# Side-chain swaps in an antibody against an actinomycete metallopeptidase family protein

The target is a metallopeptidase family protein from Actinomycetes, possibly a single domain of it.

Target sequence: MVEMSRDRFEELVSEALDLVPPELATAMQNVVVLVEDRHESDPDLLGLYEGIALTERGTYYAGVLPDRIFIFREPILAICGDEDEVVDEVVTTVVQLVPSYTTLADVA

The site spans an acid-rich loop, a short strand and neighbouring helices. The binder is an antibody Fv with a heavy chain (HC) and a light chain (LC).

Starting design: VH: EVKLVESGGGLVQPGGSLSLSCAASGFTFSDNSMTWVRQPPGKALEWLALIRNIHFDETTEYSASVKGRFTISRDNSQSILYLQMNALRAEDSATYYCTRRDSVRSVLDYWGQGTTLTVSS VL: DIQMTQSPASLSVSVGETVTITCRATKNVSLSLAWYQQKQGRSPQLLVYAASNLEDGVPSRFSGSGSGTQFSLRINSLQSEDFGNYYCQHTKQLPWTFGGGTKLEIK

Predicted starting complex, target first:
């Protein structure tokens, strides 16, 4: 377990986002990363991807609103021993949550 | 590498009790939430119970179908997951699977081979 | 609780065909949906997570799509090793519920 302020955690999240592989960074250009303390009903969940199917949005949605990735601070800090591990864990979490490039291209 | 092996299944009379165990290896057991899922013969999968990892005080959750009758527990020093089953009924007859929950993807990423419980008179 | 309705319940197809299995949730689960394959006599194995992401080692002929309340698993160019049962599962909130399954039989 490592302890840090929310501001410091958000700095590490920003650092981790710079380390995301270029292919995924491109797929994330319409994705917003948000930090929350914990998920409402599942306190050990490290992250969550939220998006809306294009078929449910019609032309009104048409790529205007970004999808969201939530990064949960408390469970990540609980399983990490230092700041380097926090960065690595955030990178892993983001990489695993982003929908595959091929599938996104098929939908878009 | 990751391996889950269930044991303890068998034949039990209605109203009886049985304890299942699951030996885990190839990962840091204490850092992972674990679950039990069952499958009656020829039927769909049903999640039964969750026990959280050490960082969340090993808190437990149960499906309505088993709450009050089944108890999930873990021995982190031996890397063993348990399911104590009491007041067994015919509808509890199933193959029981030990599973690991992935805290990022929210999926059951590793499953054991299963152990079979039969409840009959 | 969120319920999952899976269709068809069974499907008989020939090798080389393309099949689609669908799954509907009673409430919005966003992208929190997984697909599992269970071959006869075996335990389930993860195929797809987050609606569309393939698990490592899963052939590219499998693809998942959908979000919210409607999801599909597509198998292009079906192979003989693909027969068995397929289950969707939401992971939005407890209880995590599975669809009733789809039995895929090779004609």
């Amino acid at each position: 377990m490592v302890e840090m302020s929310r501001d410091r955690f958000e700095e590490l999240v920003s650092e981790a986002l710079d380390l995301v592989p270029p292919e995924l960074a491109t797929a994330m250009q319409n994705v917003v990363v948000l930090v929350e303390d914990r998920h409402e009903s599942d306190p050990d969940l490290l992250g969550l991807y939220e998006g809306i199917a294009l078929t449910e949005r019609g032309t009104y949605y048409a790529g205007v609103l970004p999808d969201r990735i939530f990064i949960f601070r408390e469970p990540i800090l609980a399983i990490c021993g230092d700041e380097d591990e926090v960065v690595d864990e955030v990178v892993t979490t983001v990489v695993q949550l982003v929908p595959s490039y091929t599938t996104l291209a098929d939908v878009a | 590498e990751v391996k889950l092996v269930e044991s303890g299944g068998g034949l039990v009379q209605p109203g009886g009790s049985l304890s299942l165990s699951c030996a885990a290896s190839g990962f840091t057991f204490s850092d992972n939430s674990m679950t039990w899922v069952r499958q009656p013969p020829g039927k769909a999968l049903e999640w039964l119970a969750l026990i959280r990892n050490i960082h969340f005080d090993e808190t437990t959750e149960y499906s309505a179908s088993v709450k009050g009758r089944f108890t999930i527990s873990r021995d982190n020093s031996q890397s063993i997951l348990y399911l104590q089953m009491n007041a067994l009924r015919a509808e509890d007859s199933a193959t029981y699977y030990c599973t690991r929950r992935d805290s990022v993807r929210s999926v059951l990423d590793y499953w054991g081979q299963g152990t079979t419980l039969t409840v009959s008179s | 609780d969120i319920q999952m309705t899976q269709s068809p319940a069974s499907l008989s197809v020939s090798v080389g065909e393309t099949v689609t299995i669908t799954c509907r949730a009673t409430k919005n689960v966003s992208l929190s949906l997984a697909w599992y394959q269970q071959k006869q006599g075996r335990s389930p194995q993860l195929l797809v997570y987050a609606a569309s992401n393939l698990e490592d080692g899963v052939p590219s002929r499998f693809s998942g799509s959908g979000s919210g309340t409607q999801f599909s698993l597509r198998i292009n160019s079906l192979q003989s090793e693909d027969f068995g049962n397929y289950y969707c599962q939401h992971t939005k909130q407890l209880p995590w519920t599975f669809g009733g399954g789809t039995k895929l039989e090779i004609k």

Numbering is sequential along each chain, and residues without an HC or LC label belong to the target. However plausible they look, all structures and binding effects here are computed, not measured. Each design is compared with the baseline, the best one so far.

## HC V104T and S106E

HC Val104, in CDR-H3, packs against Leu46, Thr93, Gln96 and Leu97, while HC Ser106 grazes Leu45. Carrying both swaps, the binder is predicted to interact far more weakly than the baseline. No reliable pose emerges. Polarity in a largely nonpolar pocket, or added negative charge near an acidic loop, could be responsible.

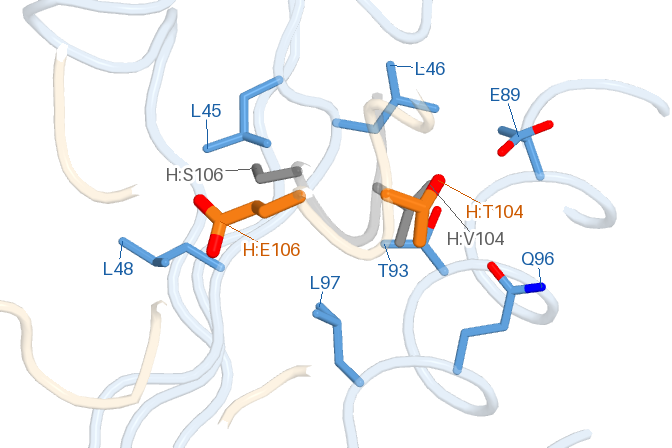
HC V104T and S106E near Leu45, Leu46 and Leu97, with old side chains gray, new ones orange and target residues blue. These views use one predicted model apiece and draw its polar contacts as dashes; the text goes by what most predictions agree on, which may be fewer bonds.

## HC V104W

Only HC Val104 changes, in its pocket between Leu46 and the Thr93–Leu97 helix. The swap is predicted to reduce affinity sharply. The model finds no convincing complex, probably because tryptophan is too bulky for the space.

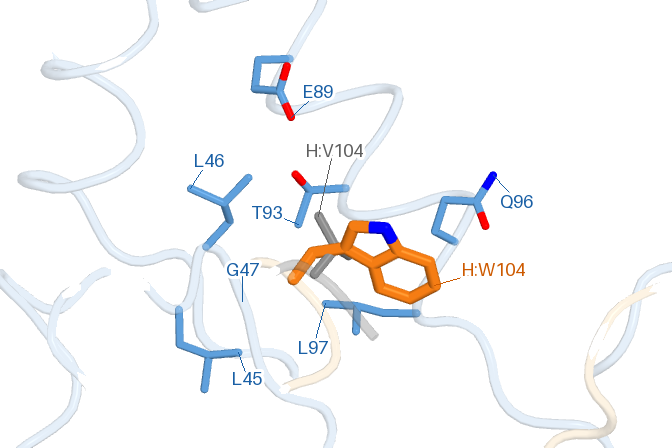
HC V104W beside Leu46, Thr93, Gln96 and Leu97.

## HC R52D and R105Q

HC Arg52, in CDR-H2, rests on Pro43, and HC Arg105 on Gln96. This design falls far short of the baseline in predicted binding. Its pose is uncertain. Losing two positive charges and adding a negative one plausibly suits this acidic site poorly.

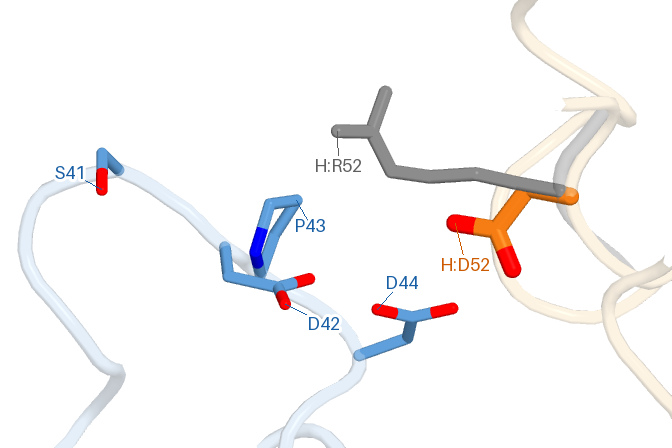
HC R52D, overlaid on the baseline pose, near Asp42, Pro43 and Asp44.

## HC S103Y and R105S, LC S30T

HC Ser103 forms a backbone-to-backbone hydrogen bond with Leu46, HC Arg105 contacts Gln96, and LC Ser30 hydrogen-bonds to the Gly51 backbone. I'd call this trio a heavy loser for predicted binding. With no dependable pose, crowding by the tyrosine is only one possible cause.

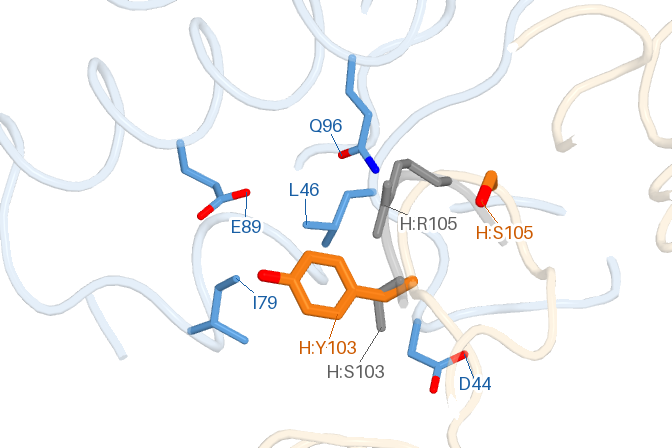
HC S103Y and R105S with Asp44, Leu46 and Gln96.

## HC S33H and R101T

HC Ser33 hydrogen-bonds to Asp44, and HC Arg101 forms salt bridges with Asp42 and Asp44. With these swaps, the modelled interaction is far weaker than the baseline's. The binder has no trustworthy placement. Threonine cannot replace the salt bridges, though histidine may also disturb the fit.

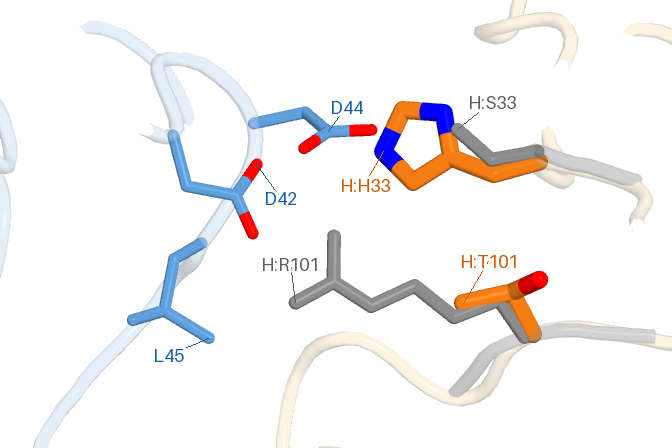
HC R101T and S33H, overlaid on the baseline pose, near Asp42 and Asp44.

## LC S30R and Y49F

LC Ser30, in CDR-L1, bonds to the Gly51 backbone, while framework residue LC Tyr49 brushes Gln96. The pair is predicted to lower affinity. LC Arg30 trades the hydrogen bond for packing and a salt bridge with Glu50, and LC Phe49 still brushes Gln96. An exposed ion pair may not repay the lost bond, though the swaps cannot be separated.

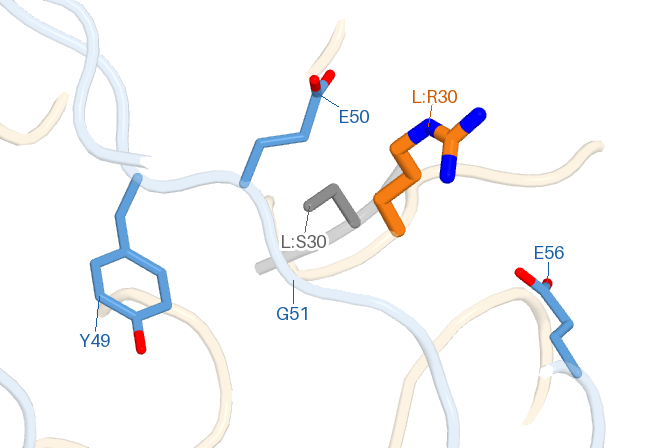
LC S30R beside Glu50 and Gly51.

## HC H55Y and V104I, LC S52T

HC His55 contacts Ala78 and Ile79 and hydrogen-bonds to the Ala78 backbone. HC Val104 occupies its pocket, and LC Ser52 skims Pro99 and Ser100. This design outperforms the baseline in predicted binding and replaces it.

HC Tyr55 keeps the packing without the hydrogen bond, HC Ile104 touches the same pocket residues, and LC Thr52 stays peripheral. LC Asn28 gains a hydrogen bond to Glu56. Isoleucine's extra carbon may fill the pocket better, but no swap earns the credit alone.

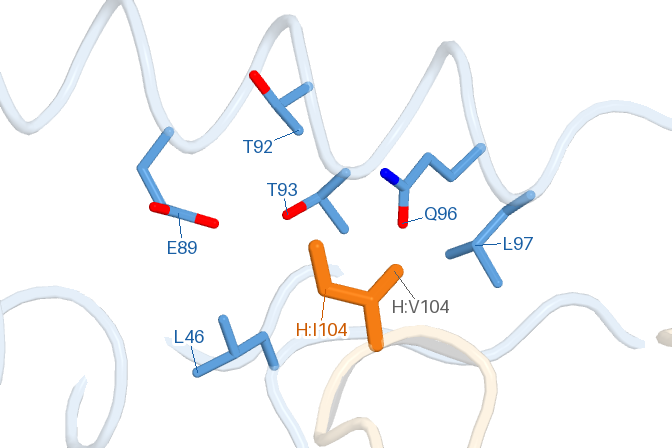
HC V104I among Leu46, Thr93, Gln96 and Leu97.

## HC I104F, LC N28H and L31V

HC Ile104 sits in the pocket, LC Asn28 bonds to Glu56, and LC Leu31 leans on the target's Tyr49. I'd rate the combination a major loser for predicted binding. No credible pose results. Phenylalanine may overfill the pocket, as tryptophan seems to, although the LC swaps could contribute.

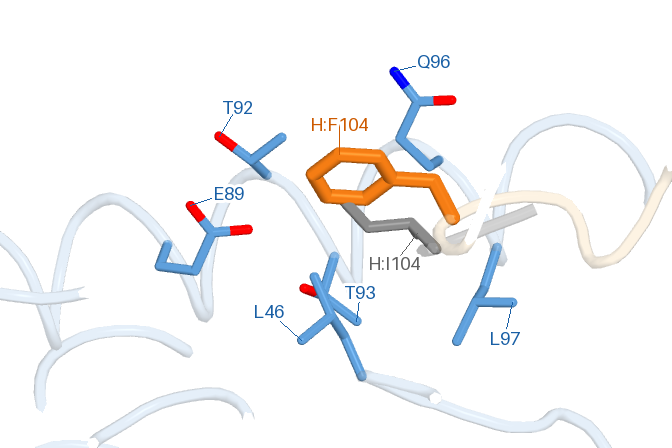
HC I104F with Leu46, Thr93, Gln96 and Leu97.

## HC R52V

In this baseline, HC Arg52 packs against Pro43 and Asp44 and forms salt bridges with Asp42 and Asp44. Carrying valine, the binder makes a weaker predicted interaction. Only packing on Asp44 remains at this position. Elsewhere, LC Leu31 reaches Gly51 and the LC Asn28–Glu56 bond disappears. The acidic loop appears to favor a long, positive side chain.

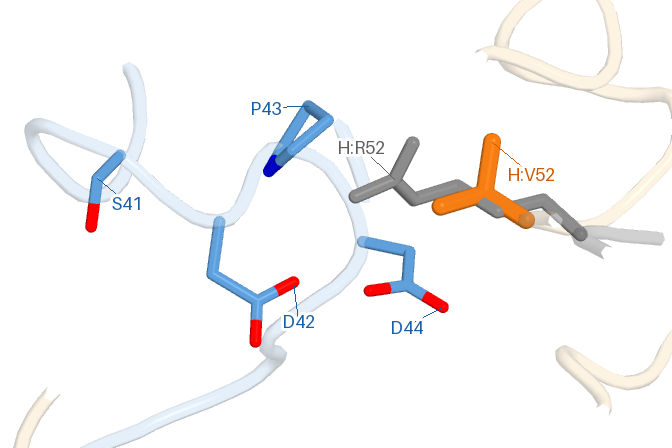
HC R52V near Asp42, Pro43 and Asp44.

## HC S103I, LC S32M and Y49N

HC Ser103 holds its backbone bond to Leu46, while LC Ser32 and LC Tyr49 lightly touch Leu48 and Gln96, respectively. Together the swaps are predicted to be roughly affinity-neutral, so the baseline stands.

HC Ile103 keeps the bond and packs against Leu46, and LC Met32 packs against Leu48. LC Asn49 makes no lasting contact, and the LC Asn28–Glu56 bond is lost. Gains and losses may cancel.

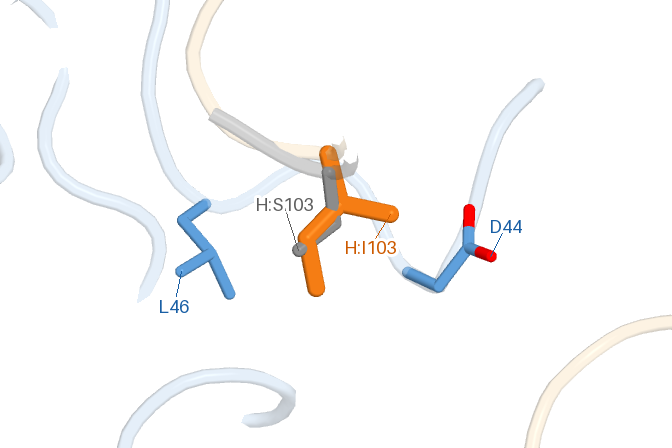
HC S103I beside Asp44 and Leu46.

## LC S30Y

LC Ser30 still hydrogen-bonds to the Gly51 backbone. The tyrosine design underperforms the baseline in modelled binding. The ring lies against Glu50, but the Gly51 bond goes, as do the LC Asn28–Glu56 bond and the LC Lys92–Glu50 salt bridge. Bulk here seems to disrupt neighbouring polar contacts.

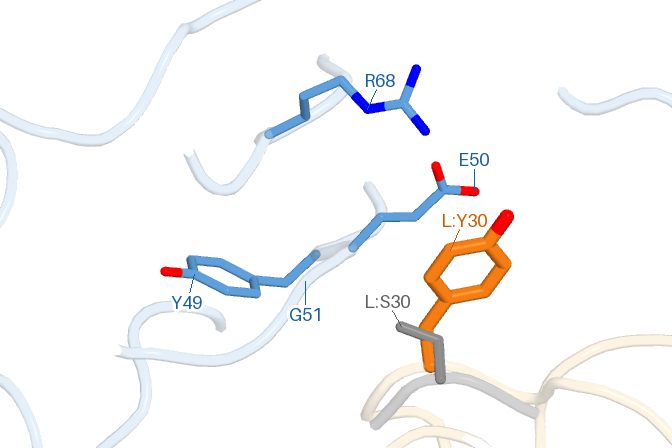
LC S30Y near Tyr49, Glu50 and Gly51.

## LC L31S

LC Leu31 packs against the target's Tyr49. I'd call this swap a winner for predicted binding, and it becomes the baseline.

Serine retains that packing and adds a hydrogen bond to the Gly51 backbone. LC Tyr49 also gains one to the Gln96 backbone, while the LC Asn28–Glu56 bond drops out. A small hydroxyl side chain probably suits the exposed backbone at the strand's end.

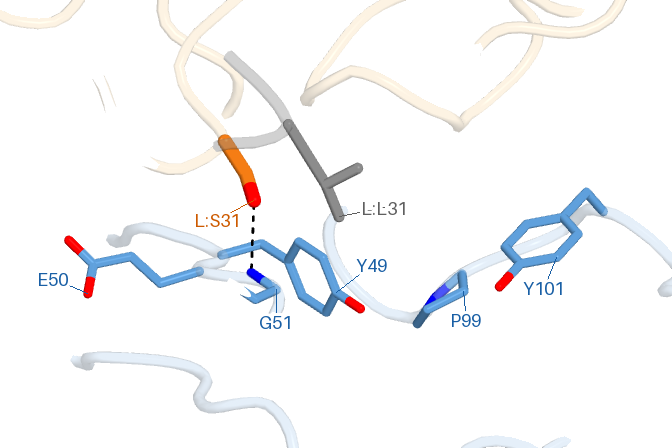
LC L31S beside the target's Tyr49, Glu50 and Gly51.

## HC Y55T and I104Q, LC S31Q

HC Tyr55 rests on Ile79, HC Ile104 fills the pocket, and LC Ser31 engages the target's Tyr49 and Gly51. With all three swapped, the predicted interaction is far weaker than the baseline's. The pose is unresolved. A polar amide among the pocket's leucines is one suspect, but the other swaps also alter contact residues.

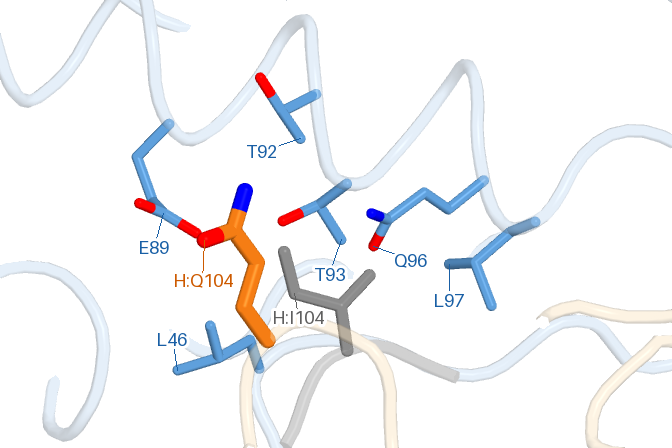
HC I104Q with Leu46, Thr93, Gln96 and Leu97.

## HC R101G and S103M, LC S32N

HC Arg101 pairs with Asp42 and Asp44, HC Ser103 bonds to Leu46, and LC Ser32 grazes Leu48. This set is predicted to cut affinity steeply. No secure pose is found. Both designs lacking HC Arg101 fare this way, suggesting its salt bridges matter, though neither isolates it.

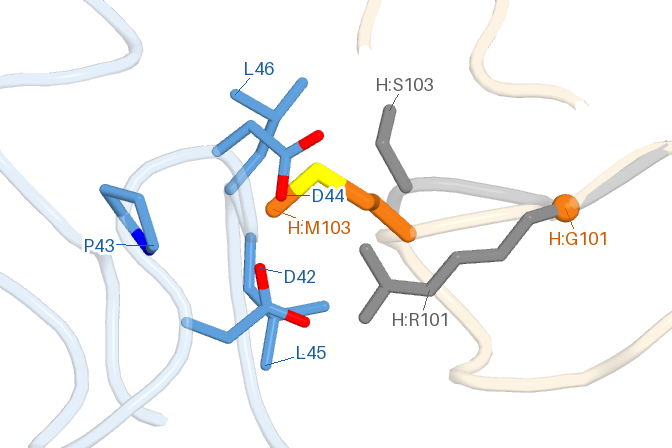
HC S103M and R101G, overlaid on the baseline pose, near Asp42, Asp44 and Leu46.

## HC S103T, LC S30G

HC Ser103 makes its backbone bond with Leu46, while LC Ser30 now only skims Glu50. This design outperforms the baseline in predicted binding, and both swaps are kept.

HC Thr103 preserves the bond and adds packing on Asp44, while LC Gly30 remains marginal. Backbone hydrogen bonds appear from LC Ser31 to Glu50 and from LC Lys92 to Ser41, and HC Phe56 leaves Pro43. Threonine's methyl may tighten the fit, or glycine may let CDR-L1 settle closer.

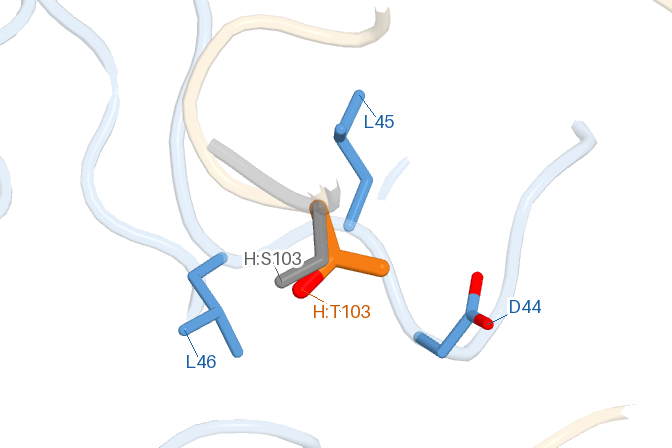
HC S103T beside Asp44, Leu45 and Leu46.

## The resulting design

The best design carries HC H55Y, S103T and V104I with LC S30G, L31S and S52T. It is predicted to bind far better than the start, with a confidently modelled interface.

Final design: VH: EVKLVESGGGLVQPGGSLSLSCAASGFTFSDNSMTWVRQPPGKALEWLALIRNIYFDETTEYSASVKGRFTISRDNSQSILYLQMNALRAEDSATYYCTRRDTIRSVLDYWGQGTTLTVSS VL: DIQMTQSPASLSVSVGETVTITCRATKNVGSSLAWYQQKQGRSPQLLVYAATNLEDGVPSRFSGSGSGTQFSLRINSLQSEDFGNYYCQHTKQLPWTFGGGTKLEIK

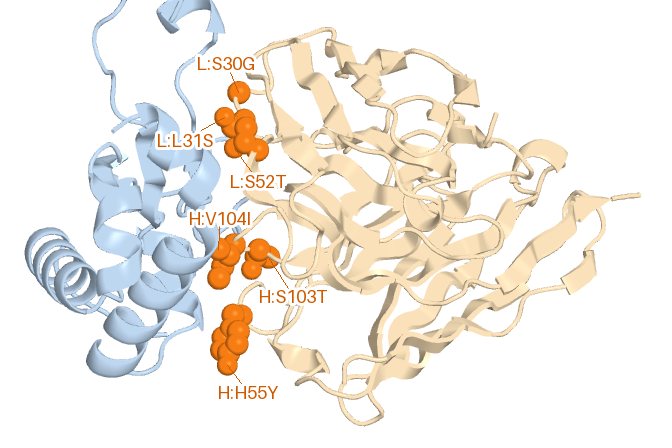
The whole final complex, target pale blue and binder pale orange, with side chains that differ from the start as orange spheres.

## What the target wants

The predictions favor a medium-sized, branched aliphatic residue at HC 104, in the pocket of Leu46, Thr93, Gln96 and Leu97. They favor arginines at HC 52 and 101 facing the Asp42–Asp44 loop, and a compact residue such as threonine at HC 103, whose backbone pairs with Leu46. Aromatic HC Tyr55 and Phe56 cover the helix around Ile79.

On the light chain, small residues at LC 30 and 31 suit the target's Tyr49–Gly51 stretch, with serine at 31 supplying a hydrogen bond. LC Tyr49 and Asn53 bond to the backbones of Gln96 and Val98, and LC Lys92 pairs with Glu40.

The predictions discourage aromatic or polar residues at HC 104, loss of positive charge near the acidic loop, and bulk at LC 30. Of these, only HC V104W, HC R52V and LC S30Y are tested alone, so the wider rules remain inferences.